The starting design was a nanobody modelled against a type II toxin-antitoxin system RelE/ParE family toxin from Lactobacillaceae, with all three CDRs resting on a mostly helical surface. Every structure described here, and every gain or loss in binding, was computed rather than measured.

Target sequence: MYQIQYSKSFAASLSKTINYWEKQLKLSDKAITKYVSLIYRNINLLSEYPYISEDVSKKYHFNKSTYRITIGNQYCIFYRVDEHKKIVQIGSLFNNRQMRIKF

Starting nanobody, numbered sequentially along the chain: EVQLVESGGGLVQPGGSLTLSCAASGFRLYIYSGAWYRQAPGKKRELVAGIDFEGITAYMDSVKGRFTISRDNAKNSVYLQMNSLRAEDTAVYYCAAKNIFIPTLEYWGQGTLVTVSS

Modelled complex:
Amino acid sequence: MYQIQYSKSFAASLSKTINYWEKQLKLSDKAITKYVSLIYRNINLLSEYPYISEDVSKKYHFNKSTYRITIGNQYCIFYRVDEHKKIVQIGSLFNNRQMRIKF
Amino acid sequence: EVQLVESGGGLVQPGGSLTLSCAASGFRLYIYSGAWYRQAPGKKRELVAGIDFEGITAYMDSVKGRFTISRDNAKNSVYLQMNSLRAEDTAVYYCAAKNIFIPTLEYWGQGTLVTVSS
């Protein structure tokens, strides 16, 4: 199994997204918790199946192999795999319509 | 500023009840698990009760059935209802919140004293 490591960019983008859901979209606590649960479960699958998604590095102009998981219909998370150390590195959470996103 | 602030401690007789509150500020509890720890004089700090981000709870054996942990994300707070209090429950009680994605990101309150005495 691979160990999951979360980046500062993930922490920042998640916090920004939760603030958007709560303050702008006015989502209920239950709806926000459901989204957080979906994010948590999808990320945890990567500990067993790190290559479940295809490499998107060319699409987003990264110089390293970079993968993307989808969260519901609207959000995506970048991740990278360090095969030598058996580590999955979690990058930014972003809306799937954005194309200029840093890891 | 990020803070957890406990309240509700005090002096109570054996068999009595108290409700501890833990209010978070500077962050939202949605992506945090909550916990109550306690430390009696001369003893190691011990986990009393935990609650994950979805509301699943766990308790140390000696408080099971007497204590109830809960959370209210709208009020950004975690609670500990303590019933049937005993002298051995006397301790400083601490609230903690741990990020579910980044477990090293955790916050602690300053503690609130609970004294159970005749």

In CDR1, Arg28 formed a salt bridge with target Glu22. Tyr30 hydrogen-bonded to the same glutamate and lay against target Ile18, Asp29 and Ile32, while Ile31 met target Leu14 and Val36. In CDR2, Phe53 covered target Val36, Ser37 and Tyr40, and Glu54 hydrogen-bonded to that serine. In CDR3, Phe101 sat among target Tyr6, Phe10, Leu14, Val36, Ile39 and Tyr40, flanked by Ile100 on target Tyr40 and Ile102 on target Tyr6. Framework Asn73 touched target Asp29.

The first variant put lysine in place of Tyr30, leucine in place of Ile31 and tyrosine in place of Phe53, and was expected to be a far weaker binder. It could not be placed reliably on the target. All three original side chains had touched hydrophobic target residues, so disturbed packing was a plausible cause.

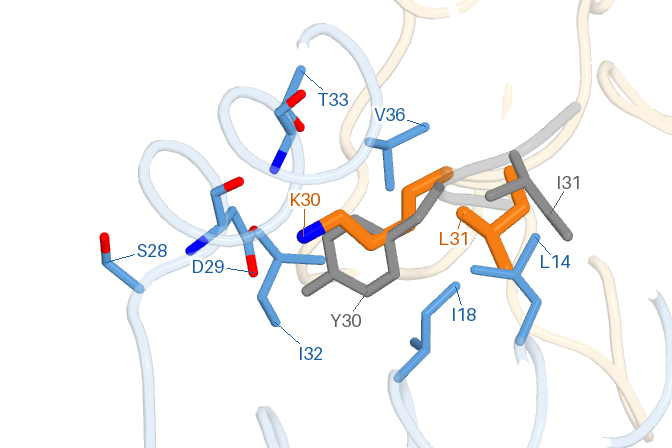
Lysine at 30 and leucine at 31 overlaid on the earlier pose near target Leu14, Ile18 and Val36, with old side chains gray, new ones orange and target residues blue. These views use one predicted model apiece and draw its polar contacts as dashes; the discussion ignores those that don't recur across predictions.

Asparagine in place of Arg28, with phenylalanine in place of Ile102, was predicted to be helpful. Asn28 only grazed target Ile18, and target Glu22 lost both the salt bridge and its hydrogen bond from Tyr30. Phe102, however, kept target Tyr6 and reached target Ala11, which may have offset those losses. This became the best design so far.

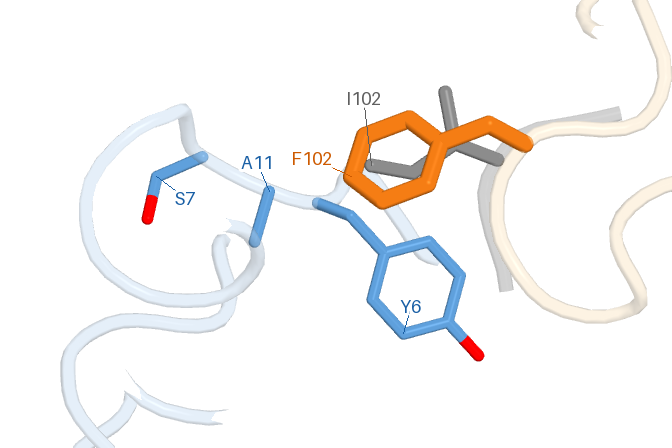
Phenylalanine in place of Ile102, beside target Tyr6, Ser7 and Ala11.

On that background, isoleucine in place of Tyr30 and arginine in place of Phe102 were predicted to be very harmful. No dependable pose emerged. The pair removed the rings lying on target Ile18 and Ile32 and on target Tyr6 and Ala11, and either loss could have mattered.

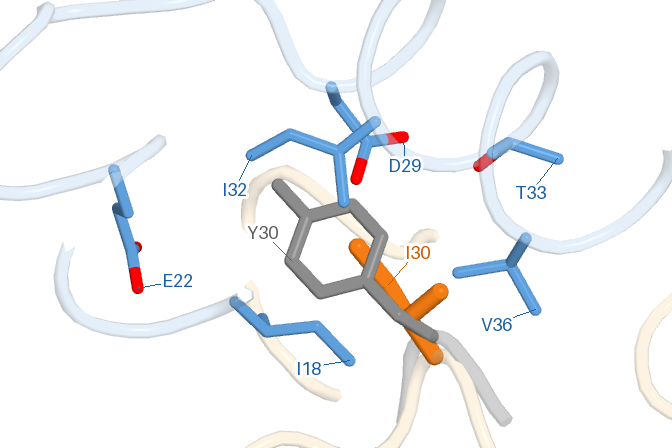
Isoleucine in place of Tyr30, near target Ile18, Asp29 and Ile32.

Serine in place of Asn28, leucine in place of Ile31 and glutamine in place of Glu54 were expected to make a weaker binder. Ser28 still brushed target Ile18, and Leu31 added contact with it. Gln54 kept the hydrogen bond to target Ser37 but lost the salt bridge that Glu54 made with target Arg41 in the best design so far, suggesting that the charge was useful.

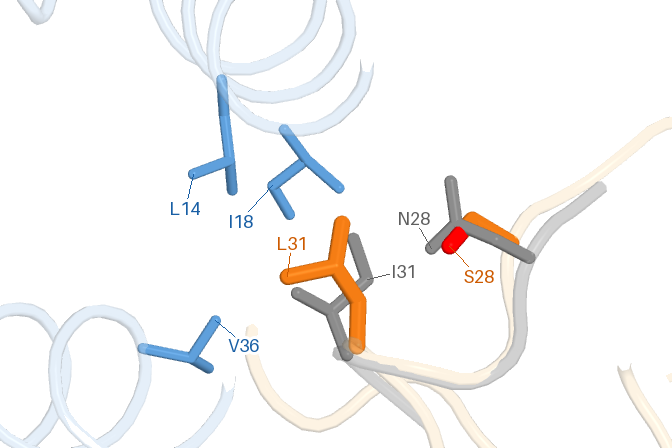
Leucine at 31 and serine at 28, with target Leu14, Ile18 and Val36.

With valine in place of Asn28 and leucine in place of Phe53, predicted binding fell sharply. The pose was uncertain, but leucine may have been a poor replacement for a flat ring spread over target Val36, Ser37 and Tyr40.

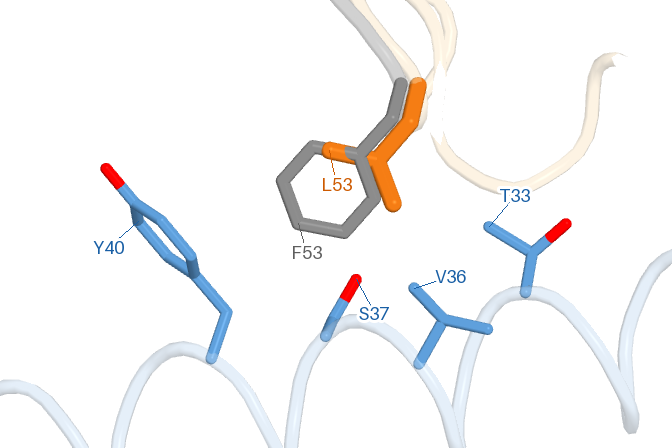
Leucine in place of Phe53, near target Val36, Ser37 and Tyr40.

Tryptophan in place of Phe53, methionine in place of Ile100 and tyrosine in place of Phe102 were together predicted to do great harm. No trustworthy complex resulted. Binder positions 53 and 100 both bordered target Tyr40, so reshaping them together may have spoiled the fit around it.

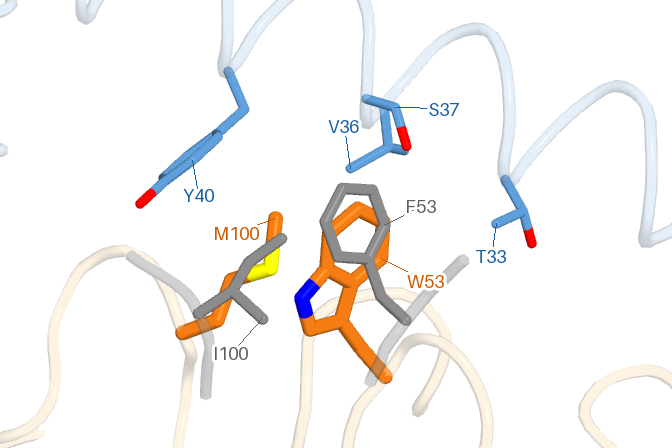
Tryptophan at 53 and methionine at 100, with target Val36 and Tyr40.

A variant with proline in place of Tyr30, arginine in place of Glu54 and tyrosine in place of Phe101 was expected to bind much more weakly. Without a reliable pose, each substitution was suspect: proline removed a ring and constrained the backbone, arginine brought positive charge toward target Arg41, and tyrosine added a hydroxyl near target Phe10, Leu14 and Ile39.

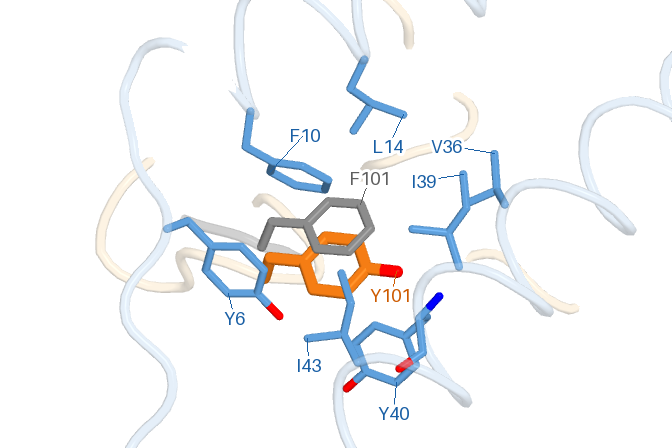
Tyrosine in place of Phe101, overlaid on the earlier pose among target Phe10, Leu14 and Ile39.

Leucine in place of Glu54, alone, was predicted to be harmful. The hydrogen bond to target Ser37 and the salt bridge to target Arg41 both disappeared, leaving only glancing contact with target Thr33 and Ser37. This polar patch apparently offered little to a hydrophobic side chain.

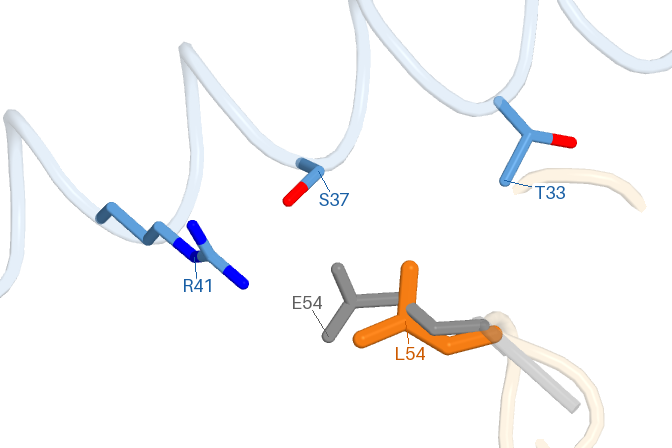
Leucine in place of Glu54, beside target Thr33, Ser37 and Arg41.

Arginine in place of Tyr30, aspartate in place of Ile31 and tyrosine in place of Phe101 gave a far weaker predicted binder. Its placement was unresolved. Burying a carboxylate against target Leu14 and Val36 would probably be costly, though the aspartate's share could not be separated from the others.

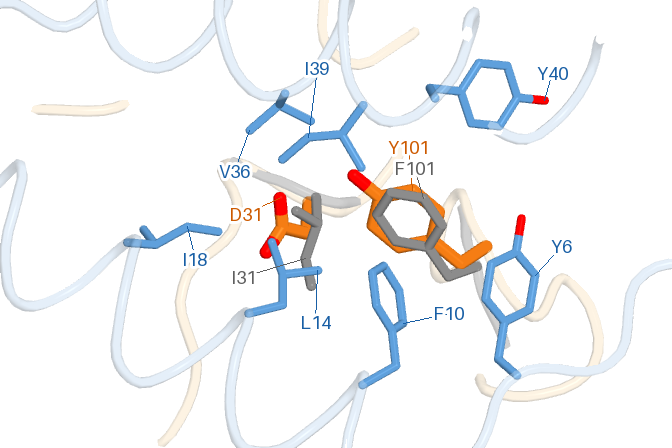
Tyrosine at 101 and aspartate at 31, overlaid on the earlier pose near target Phe10, Leu14 and Val36.

Arginine in place of Tyr30 and tyrosine in place of Phe101, now with threonine in place of Phe102, were also predicted to be very harmful. Again there was no convincing pose, so keeping Ile31 was not enough. Each substitution made a packing residue more polar, which likely suited this surface badly.

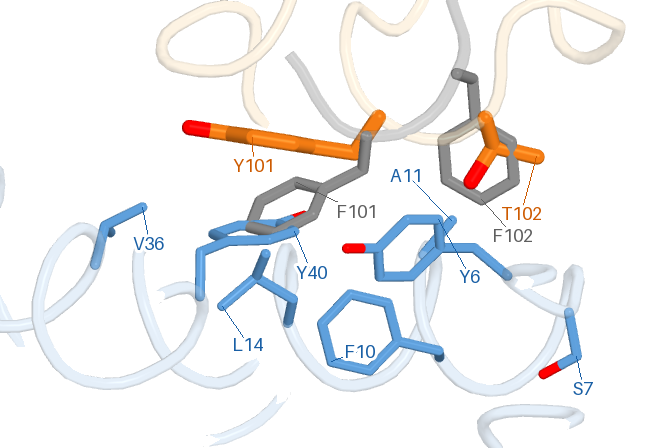
Tyrosine at 101 and threonine at 102, with target Tyr6, Phe10 and Ala11.

Tryptophan in place of Phe53, by itself, was expected to weaken binding. The indole stayed on target Val36 and Tyr40 and even hydrogen-bonded to target Ser37, so the contacts did not explain the decline. Perhaps the larger ring fitted less comfortably.

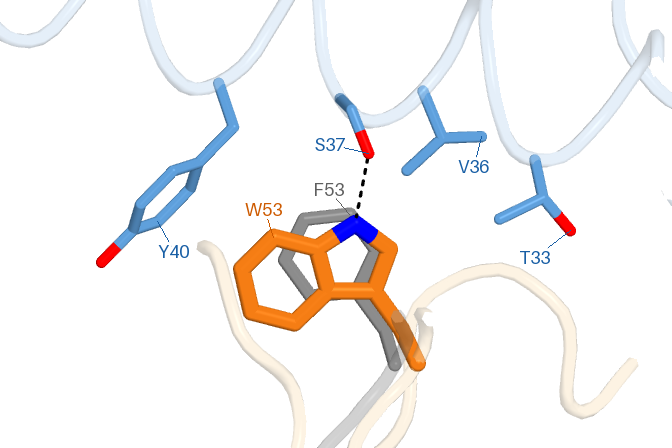
Tryptophan in place of Phe53, beside target Val36, Ser37 and Tyr40.

Leucine in place of Tyr30 carried a large predicted penalty. Where tyrosine had spanned target Ile18, Asp29 and Ile32, leucine held only Ile32, and binder Ile31 came away from target Leu14. Phe101 gained target Val36, and binder Asp72 no longer sat near the like charge of target Asp29, but neither compensated. Hydrophobicity alone seemed insufficient at position 30.

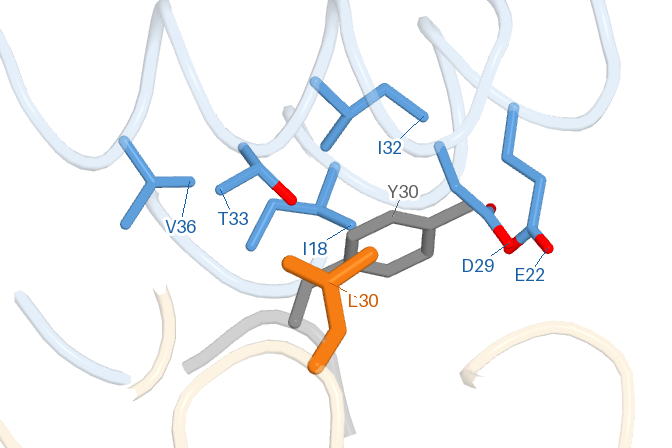
Leucine in place of Tyr30, near target Ile18, Asp29 and Ile32.

Leucine in place of Asn28, threonine in place of Phe53 and histidine in place of Glu54 were expected to yield a much weaker binder. The complex could not be modelled with confidence, plausibly because CDR2 had given up both its ring on target Tyr40 and its charge opposite target Arg41.

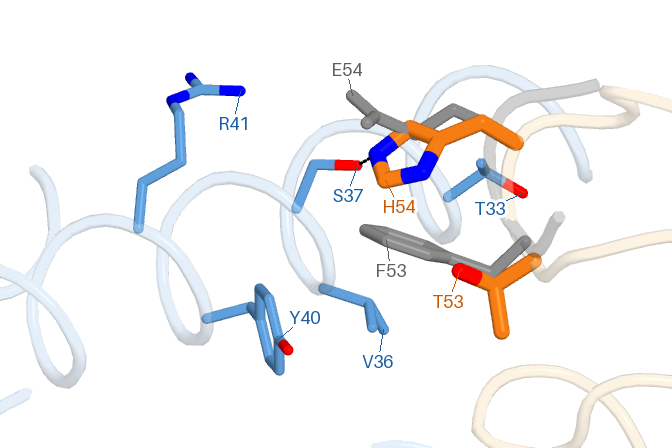
Histidine at 54 and threonine at 53, with target Ser37, Tyr40 and Arg41.

Phenylalanine in place of Ile31 was predicted to be severely harmful on its own. No reliable pose remained, suggesting that the space beside target Leu14 and Val36 was too tight for an aromatic ring.

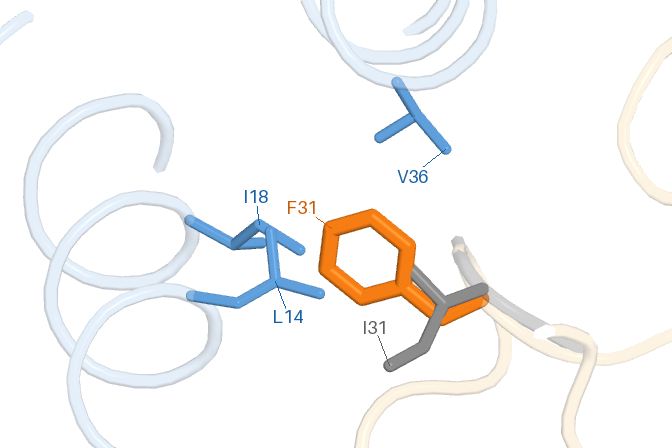
Phenylalanine in place of Ile31, overlaid on the earlier pose near target Leu14, Ile18 and Val36.

Leucine in place of Phe101 was expected to weaken binding greatly. It retained target Tyr6 and Phe10 but no longer reached Leu14, Ile39 or Tyr40, and binder Ile31 lost target Val36. The smaller side chain appeared to leave this hydrophobic pocket underfilled.

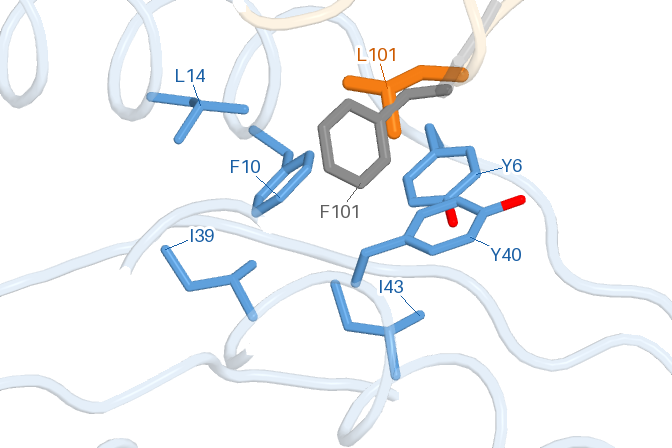
Leucine in place of Phe101, among target Tyr6, Phe10, Leu14 and Tyr40.

Asparagine in place of Ala58 was predicted to be helpful and was carried forward in the best design so far. Neither residue at this CDR2 position made a lasting contact with the target, so the contacts left the gain unexplained.

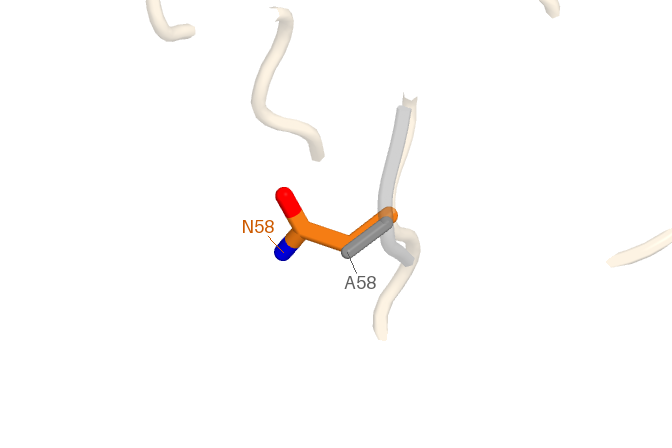
Asparagine in place of Ala58, with no target residue close enough to draw.

Glycine in place of Tyr30 made for a far weaker expected binder. It removed the ring lying on target Ile18, Asp29 and Ile32, along with the hydrogen bond the tyrosine now made to that aspartate, and no clear pose survived. Added loop flexibility may have contributed.

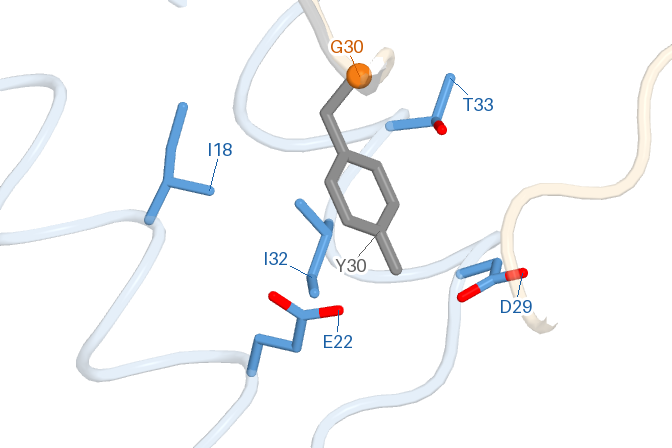
Glycine in place of Tyr30, overlaid on the earlier pose near target Ile18, Asp29 and Ile32.

Arginine in place of Asn28, alanine in place of Ile31 and proline in place of Phe102 were expected to give a stronger binder, and all were kept. Arg28 restored the salt bridge to target Glu22, and Tyr30 regained its packing and hydrogen bond there. Ala31 only skimmed target Leu14 and Val36, while Phe101 picked up that valine. Pro102 held target Tyr6 but let go of Ala11. The renewed contacts around Glu22 may have outweighed the lighter packing, although no substitution was tested alone.

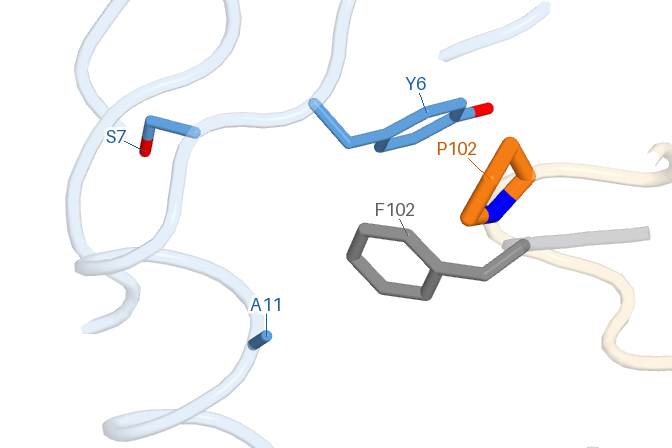
Proline in place of Phe102, beside target Tyr6, Ser7 and Ala11.

That variant was the best overall, with a confidently modelled interface and far stronger predicted binding than the start. It differed from the start by Ala31, Asn58 and Pro102.

Final sequence: EVQLVESGGGLVQPGGSLTLSCAASGFRLYAYSGAWYRQAPGKKRELVAGIDFEGITNYMDSVKGRFTISRDNAKNSVYLQMNSLRAEDTAVYYCAAKNIFPPTLEYWGQGTLVTVSS

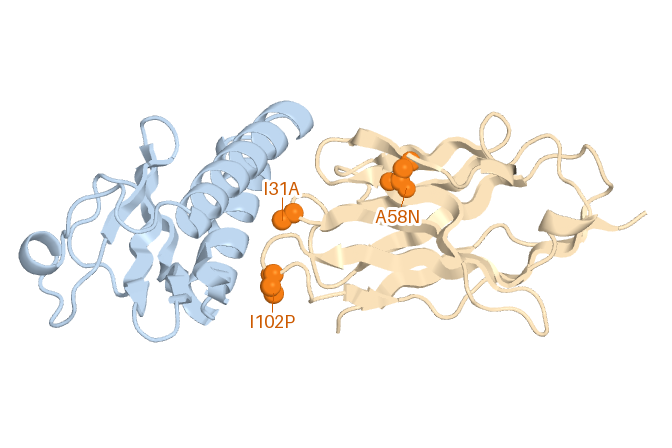
The final complex, with the target pale blue, the binder pale orange and side chains that differ from the start as orange spheres.

Against this target, the predictions favored an interface carried by an aromatic residue from each CDR: Tyr30 across target Ile18 and Ile32, Phe53 on target Val36 and Tyr40, and Phe101 in the pocket around target Phe10, Leu14 and Ile39. Around them, they favored glutamate at binder position 54 facing target Ser37 and Arg41, and asparagine at 58 for reasons unknown. Arginine at 28 opposite target Glu22, a small side chain at 31 and proline at 102 on target Tyr6 were supported only as a set. The clearest things to avoid were giving up the ring at 30 or 101, enlarging it at 53, introducing one at 31, and making position 54 hydrophobic.